The starting design was a nanobody (VHH) modelled against a GFA family protein from Mesorhizobium. Its CDR2 lay along the target's strands, while CDR1 and CDR3 paired acidic side chains with target arginines. Nothing here was measured in a lab: all structures and binding effects are computed predictions.

Target sequence: MAHDPIDTLGKATRHNMLVKAECSCGNVRYCRSADLMMVYGGGADPLKLKFDCSRCKPQITITLLEVHPEHLPKRLMIHKPMKIDGKIHWTTERFRG

Starting nanobody: QVQLQESGGGTVQPGGSLKLSCSAAPERADSLENMGWFRQAPGQEREFVAGIELSFGSPYYADSVKGRFTISRDNAMNAVYLQMNSVKAEDTAVYYCAASEEKTGLDYLEDVDYWGQGTQVTVSS

Numbering runs sequentially along each chain, without an antibody scheme. Substitutions always refer to the binder, and "the template" means the best design up to that point.

## Variant 1: Tyr108→Phe, Glu110→Val

Both CDR3 residues met target Arg75, Tyr108 by packing and Glu110 through a salt bridge. Predicted binding after these substitutions was worse than the template's. No reliable pose emerged. Losing the charge pair may have mattered, though the two effects could not be separated.

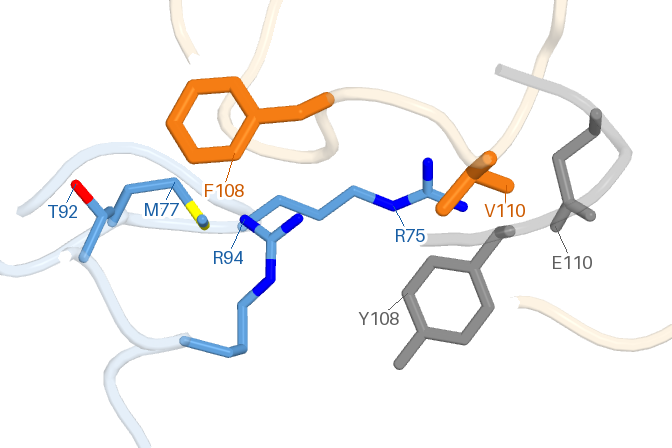
Tyr108→Phe and Glu110→Val overlaid on the template's pose near Arg75, with old side chains gray, new ones orange and target residues blue. In every panel, a dashed line is a polar contact in that particular model; a bond that most other predictions lack is treated as absent in the text.

## Variant 2: Phe56→Met, Tyr108→Met

Phe56 in CDR2 packed against target Asn27, Val28, Arg29 and His79, and Tyr108 against Arg75. Relative to the template, this variant probably bound worse, by prediction. Its placement was uncertain. Flexible methionines may have been poor stand-ins for flat rings.

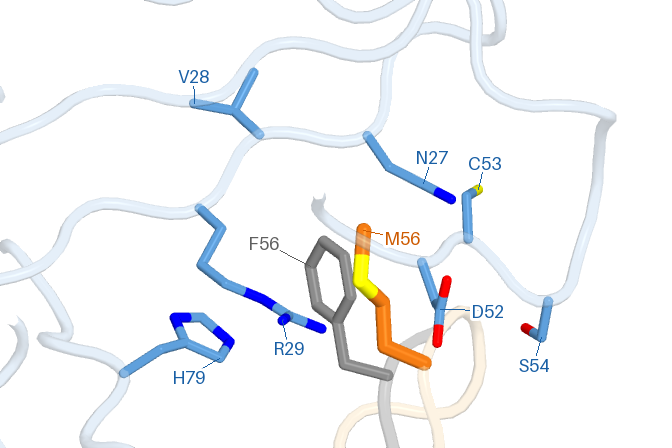
Phe56→Met beside target Asn27, Val28, Arg29 and His79.

## Variant 3: Glu33→Asn

Glu33 in CDR1 formed a salt bridge with target Arg55. Introducing asparagine gave a decline in predicted binding. The pose was unresolved, but a neutral amide cannot make that salt bridge, which is a plausible cause.

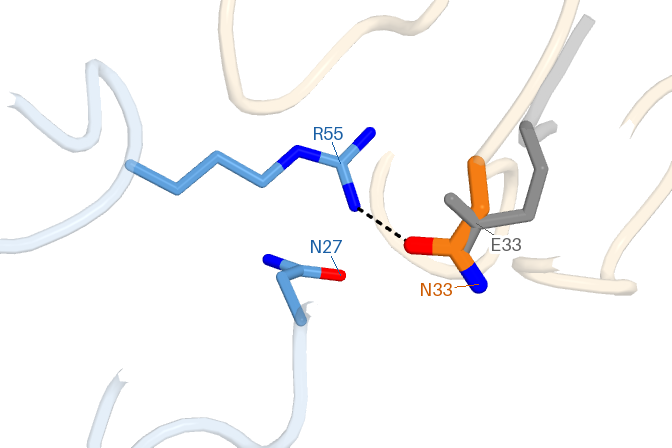
Glu33→Asn near target Asn27 and Arg55.

## Variant 4: Arg28→Ile

Arg28 in CDR1 had no lasting contact with the target. Computed binding with isoleucine was on par with the template's. That suited a position outside the interface, although this variant also lacked a dependable pose. The template stayed.

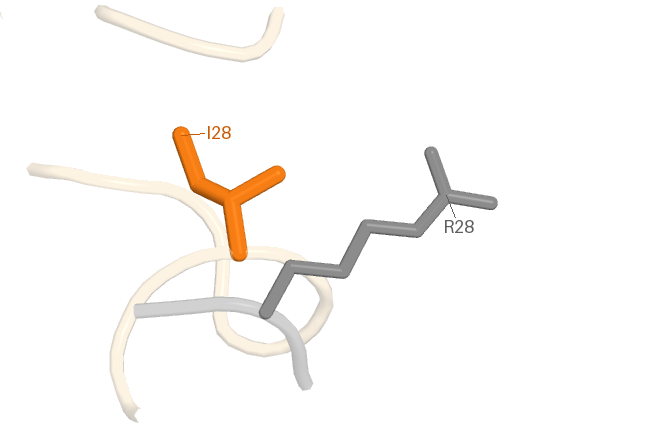
Arg28→Ile, with no target residue close enough to draw.

## Variant 5: Glu33→Trp

This replaced the acidic partner of target Arg55 with a large aromatic. Compared with the template, it was predicted to bind worse. The model could not place it with confidence. Tryptophan can stack on arginine, but apparently that did not replace the charge here.

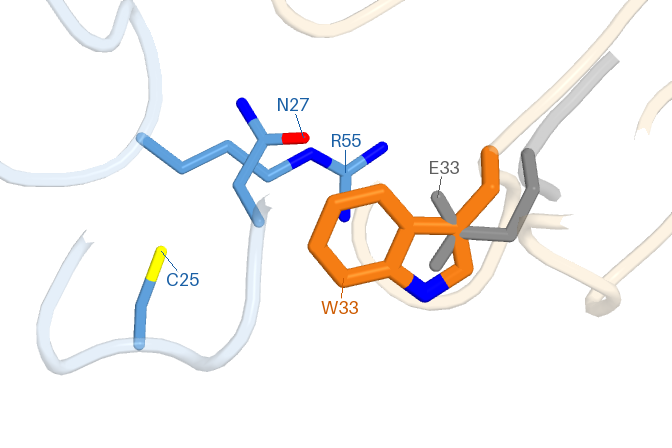
Glu33→Trp near target Cys25, Asn27 and Arg55.

## Variant 6: Glu33→Ala, Glu110→Ser

These glutamates formed salt bridges with target Arg55 and Arg75, respectively. Swapping in small residues brought a drop in modelled binding. No clear pose was found, and removing two charge pairs was the likely cost.

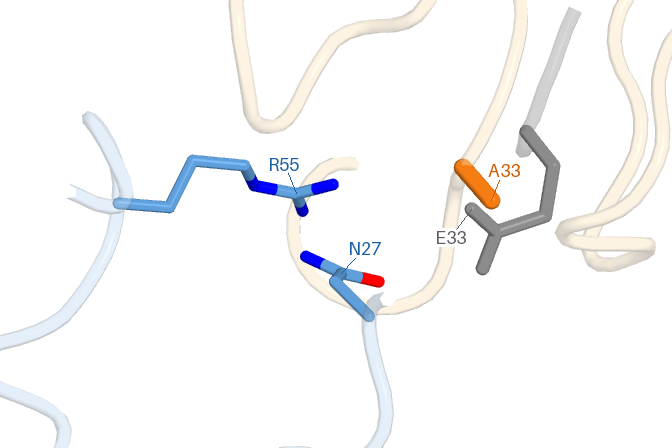
Glu33→Ala near target Asn27 and Arg55.

## Variant 7: Leu32→Val, Glu33→Leu

Leu32 made a backbone hydrogen bond to target Arg55, next to the Glu33 salt bridge. Expected binding afterward was weaker than the template's, and the binder's position was unsettled. Every Glu33 replacement had removed the charge and fared worse, suggesting that this template depended on it.

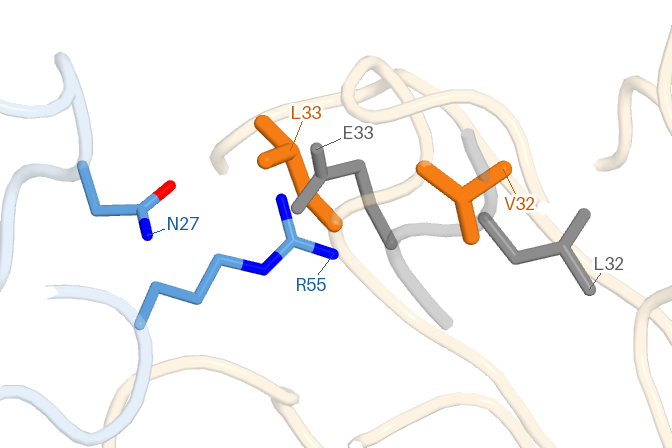
Leu32→Val and Glu33→Leu near target Asn27 and Arg55.

## Variant 8: Glu102→Lys

Glu102 in CDR3 made no consistent target contact. Against the template, the charge reversal was predicted to bind better. Lys102 made no consistent contact either, so the interface did not explain the gain. This variant became the template.

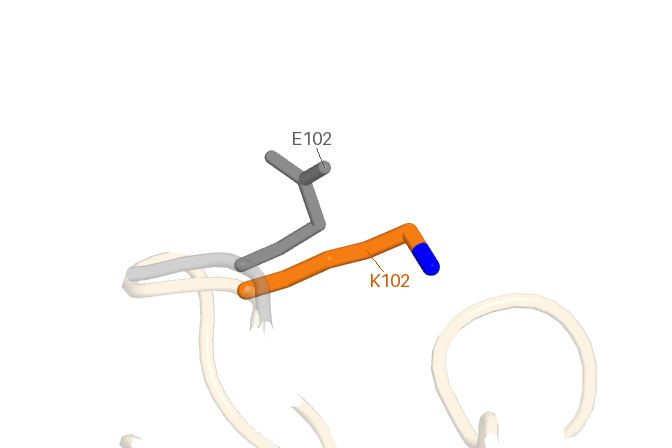
Glu102→Lys, with no target residue within drawing range.

## Variant 9: Phe56→Thr, Ser58→Thr

In CDR2, Phe56 covered target Asn27, Val28, Arg29 and His79, while Ser58 rested against Trp90 and Thr91. Two threonines here produced a large decline in predicted binding. No trustworthy pose remained. Threonine is probably too small to cover the ring's patch, and its extra methyl may also have crowded position 58.

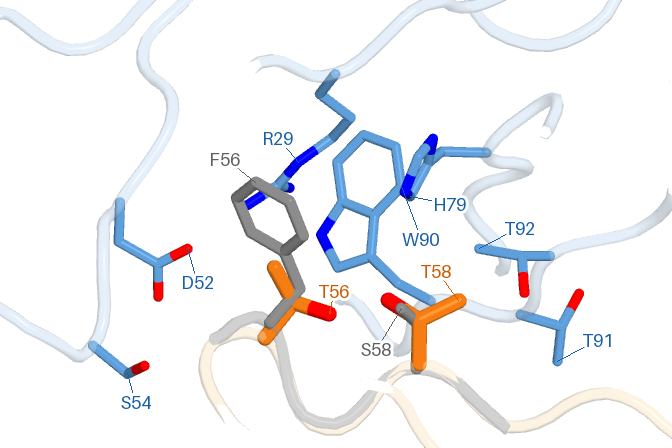
Phe56→Thr and Ser58→Thr overlaid on the template's pose near target Arg29, His79, Trp90 and Thr91.

## Variant 10: Leu54→Gly, Thr104→Val

Leu54 in CDR2 only grazed target Ser54, and Thr104 in CDR3 made a backbone hydrogen bond to target Arg94. Computed binding after the pair was far worse than the template's. The pose was uncertain. Glycine may have loosened CDR2, or valine may have disturbed CDR3, but neither was tested alone.

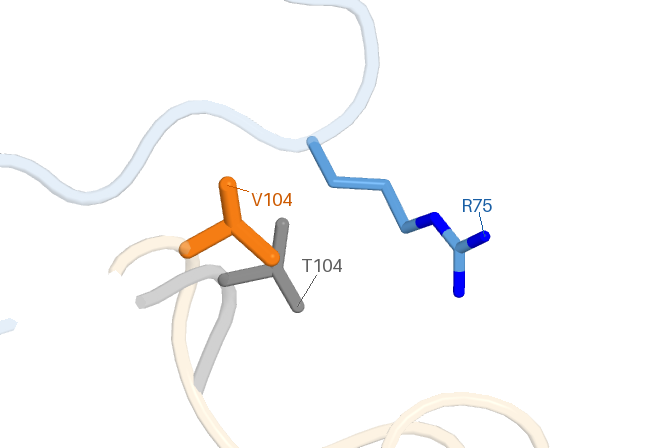
Thr104→Val near target Arg75.

## Variant 11: Pro59→Thr, Thr104→Tyr

Pro59 in CDR2 packed on target Thr91 and paired backbone to backbone with Thr92, while Thr104 had its backbone bond to Arg94. Relative to the template, this variant was predicted to bind far better, and it became the new template.

Thr59 formed backbone hydrogen bonds with both Trp90 and Thr92. Proline has no backbone NH, so replacing it plausibly allowed fuller pairing with the target strand. Tyr104 kept the Arg94 bond and packed on Arg75, which binder Tyr108 stopped touching. Elsewhere, binder Asp30 gained a backbone bond to target Arg55, and Phe56 reached target Cys53. Either substitution, or both, could have driven the gain.

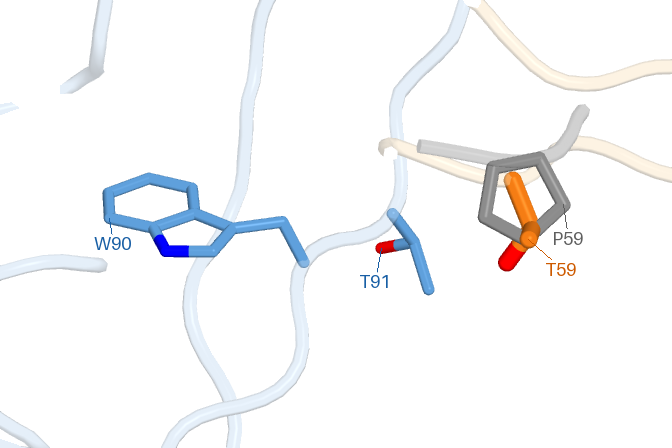
Pro59→Thr beside target Trp90 and Thr91.

## Variant 12: Leu32→Met, Gly57→Ala

Leu32 bonded to target Arg55 through its backbone, and Gly57 in CDR2 brushed target Trp90. Making both substitutions led to a decline in expected binding. Both contacts persisted and Phe56 gained packing on target His79, so the contacts offered no explanation. The loop may have needed glycine's flexibility.

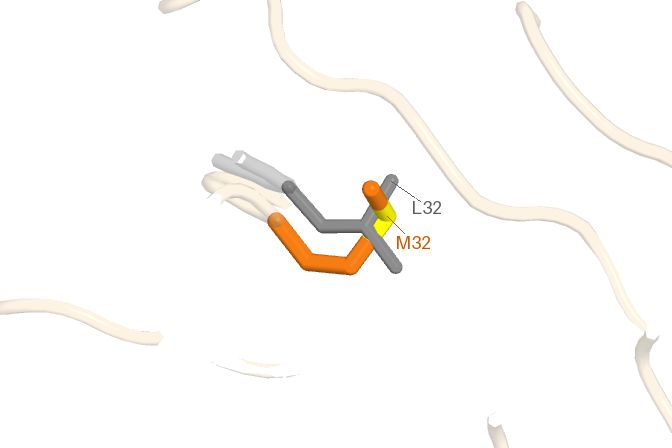
Leu32→Met, with no target residue near enough to show.

## Variant 13: Asp30→Ser, Gly105→Leu

Asp30 in CDR1 had a backbone bond to target Arg55, and Gly105 in CDR3 scarcely reached Arg94. Predicted binding after these substitutions was better than the template's, and both were carried forward.

Ser30 kept the backbone bond, while Leu105 packed against target Met77, Glu93 and Arg94. Binder Glu53 also settled onto Met77, although Tyr60 left it and Tyr104 lost its Arg94 bond. Leucine probably filled space that glycine had left empty, but its share of the gain was not isolated.

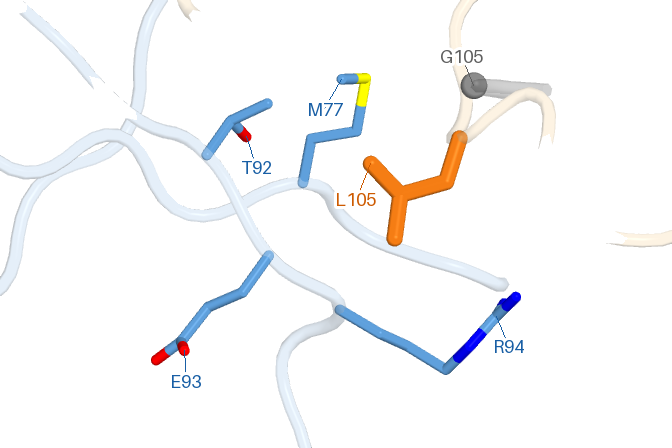
Gly105→Leu among target Met77, Thr92, Glu93 and Arg94.

## Variant 14: Asn34→His, Ser55→Ala

Asn34 in CDR1 lightly touched target Met77. Binder Ser55 in CDR2 hydrogen-bonded to target Asn27 and Arg55, and through its backbone to target Ser54. Compared with the template, the variant was computed to bind far worse.

Ala55 kept the backbone bonds but lost the hydroxyl's. His34 packed on Met77, while binder Glu53 lost its packing there and Ser58 lost a hydrogen bond to target His79. The larger histidine may have displaced its neighbors.

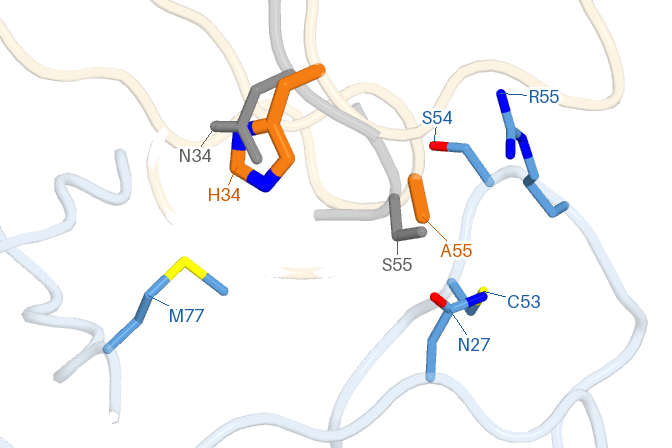
Ser55→Ala and Asn34→His near target Asn27, Ser54, Arg55 and Met77.

## Variant 15: Ser55→Ala

This removed only the hydroxyl that bonded to target Asn27 and Arg55. The result was no real shift in predicted binding, and the template stayed. Ala55 packed on both residues and kept its backbone bonds to target Ser54. The hydroxyl therefore seemed dispensable, pointing to His34 as the main problem in the previous variant.

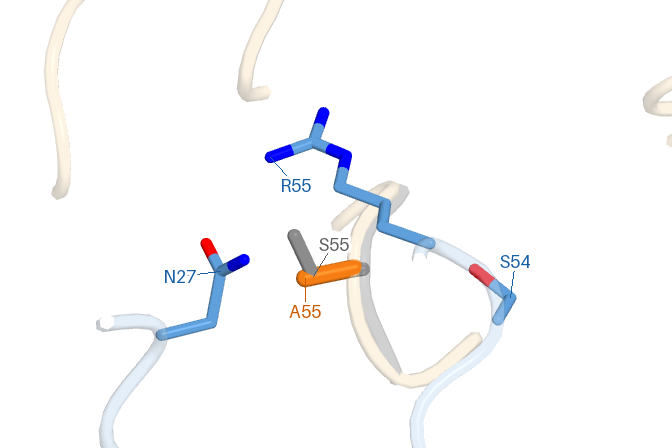
Ser55→Ala beside target Asn27, Ser54 and Arg55.

## Variant 16: Tyr104→Gly, Leu105→Ala

Tyr104 packed on target Arg75, and Leu105 on Met77, Glu93 and Arg94. Modelled binding with the smaller residues was far worse than the template's. Gly104 merely brushed Met77, and Ala105 packed on Met77 alone. Binder Tyr108 returned to Arg75, but that apparently could not make up for the lost bulk.

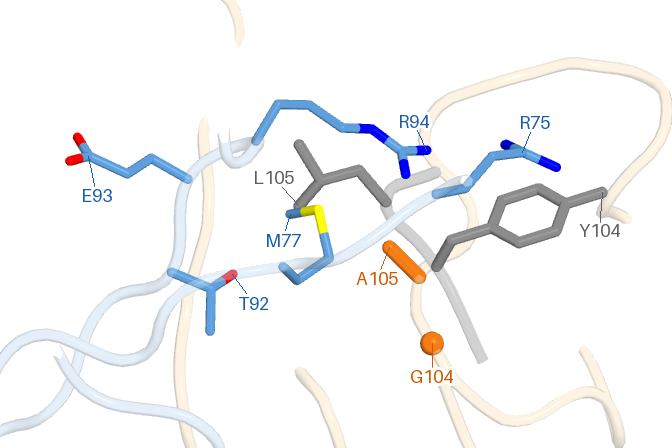
Tyr104→Gly and Leu105→Ala near target Arg75, Met77, Glu93 and Arg94.

## Variant 17: Leu105→Trp

Leu105 sat against target Met77, Glu93 and Arg94. Relative to the template, the tryptophan variant was expected to bind far worse. It had no convincing pose. The rigid indole was probably too large for a space that accommodated leucine.

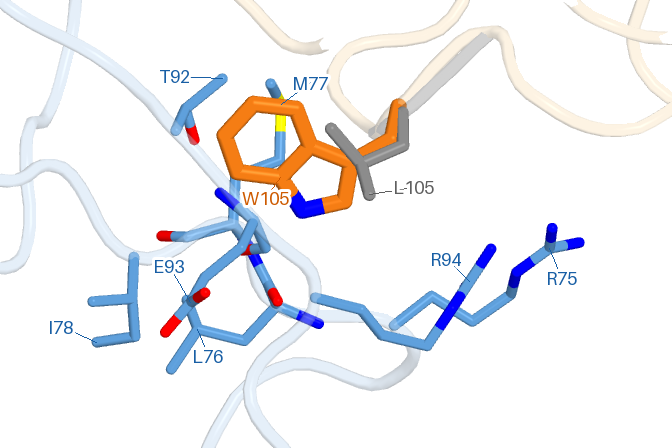
Leu105→Trp overlaid on the template's pose near target Met77, Glu93 and Arg94.

## Variant 18: Arg28→Ile, Asn34→His

Arg28 had no stable target contact, and Asn34 just reached target Met77. Introducing both substitutions gave a steep decline in predicted binding. Ile28 stayed clear of the target. His34 again packed on Met77, with Glu53 losing that contact and Ser58 losing its His79 bond. Since Arg28→Ile had been neutral on an earlier template, histidine was the likely cause.

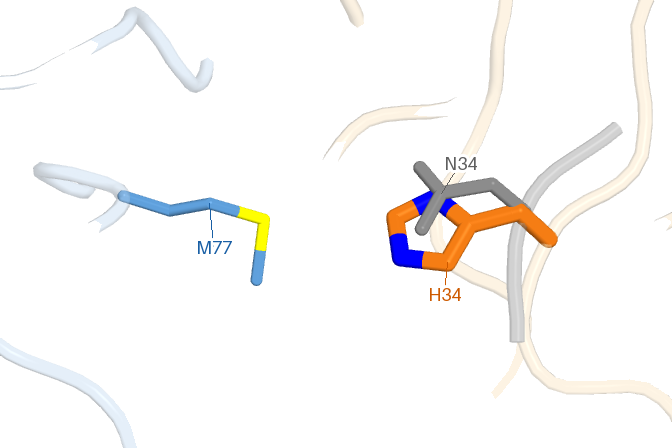
Asn34→His beside target Met77.

## The final design

The best design was variant 13, carrying Asp30→Ser, Pro59→Thr, Glu102→Lys, Thr104→Tyr and Gly105→Leu. It was predicted to bind far better than the start, with a confidently modelled interface.

Final sequence: QVQLQESGGGTVQPGGSLKLSCSAAPERASSLENMGWFRQAPGQEREFVAGIELSFGSTYYADSVKGRFTISRDNAMNAVYLQMNSVKAEDTAVYYCAASEKKYLLDYLEDVDYWGQGTQVTVSS

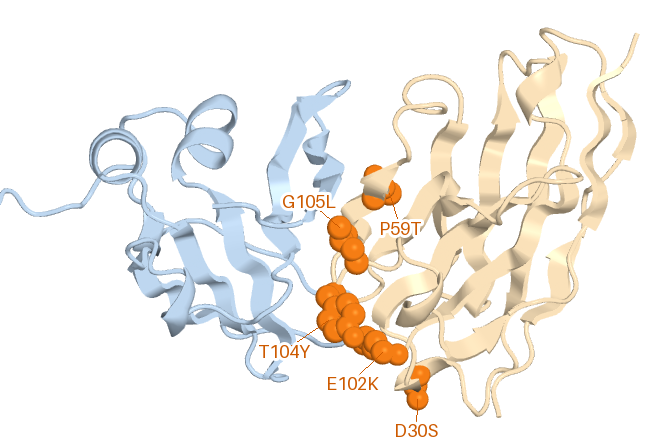
The final complex, with the target pale blue, the binder pale orange and side chains that differ from the start as orange spheres.

## What this target wants

In CDR2, the predictions favored an aromatic at position 56 over target Asn27, Val28, Arg29, Cys53 and His79. They also favored a small serine at 58 and a residue at 59 able to pair its backbone with target Trp90 and Thr92, as threonine did. Position 55 accepted serine or alanine, with its backbone bonded to target Ser54.

In CDR3, they favored tyrosine at 104 against target Arg75 and a medium-sized hydrophobic residue at 105 against Met77, Glu93 and Arg94. Binder Asp107 and Asp111 supplied salt bridges to Arg94 and Arg75, respectively. Lysine was preferred over glutamate at 102, for reasons the contacts did not reveal.

In CDR1, the backbones of positions 30 and 32 held target Arg55. Glu33 looked worth keeping, although its salt bridge was not among the final contacts.

The predictions argued against histidine at 34, tryptophan at 105, and shrinking 104 and 105 together. Variants that removed the Phe56 ring or the Glu110 charge also fared worse, though each carried a second substitution.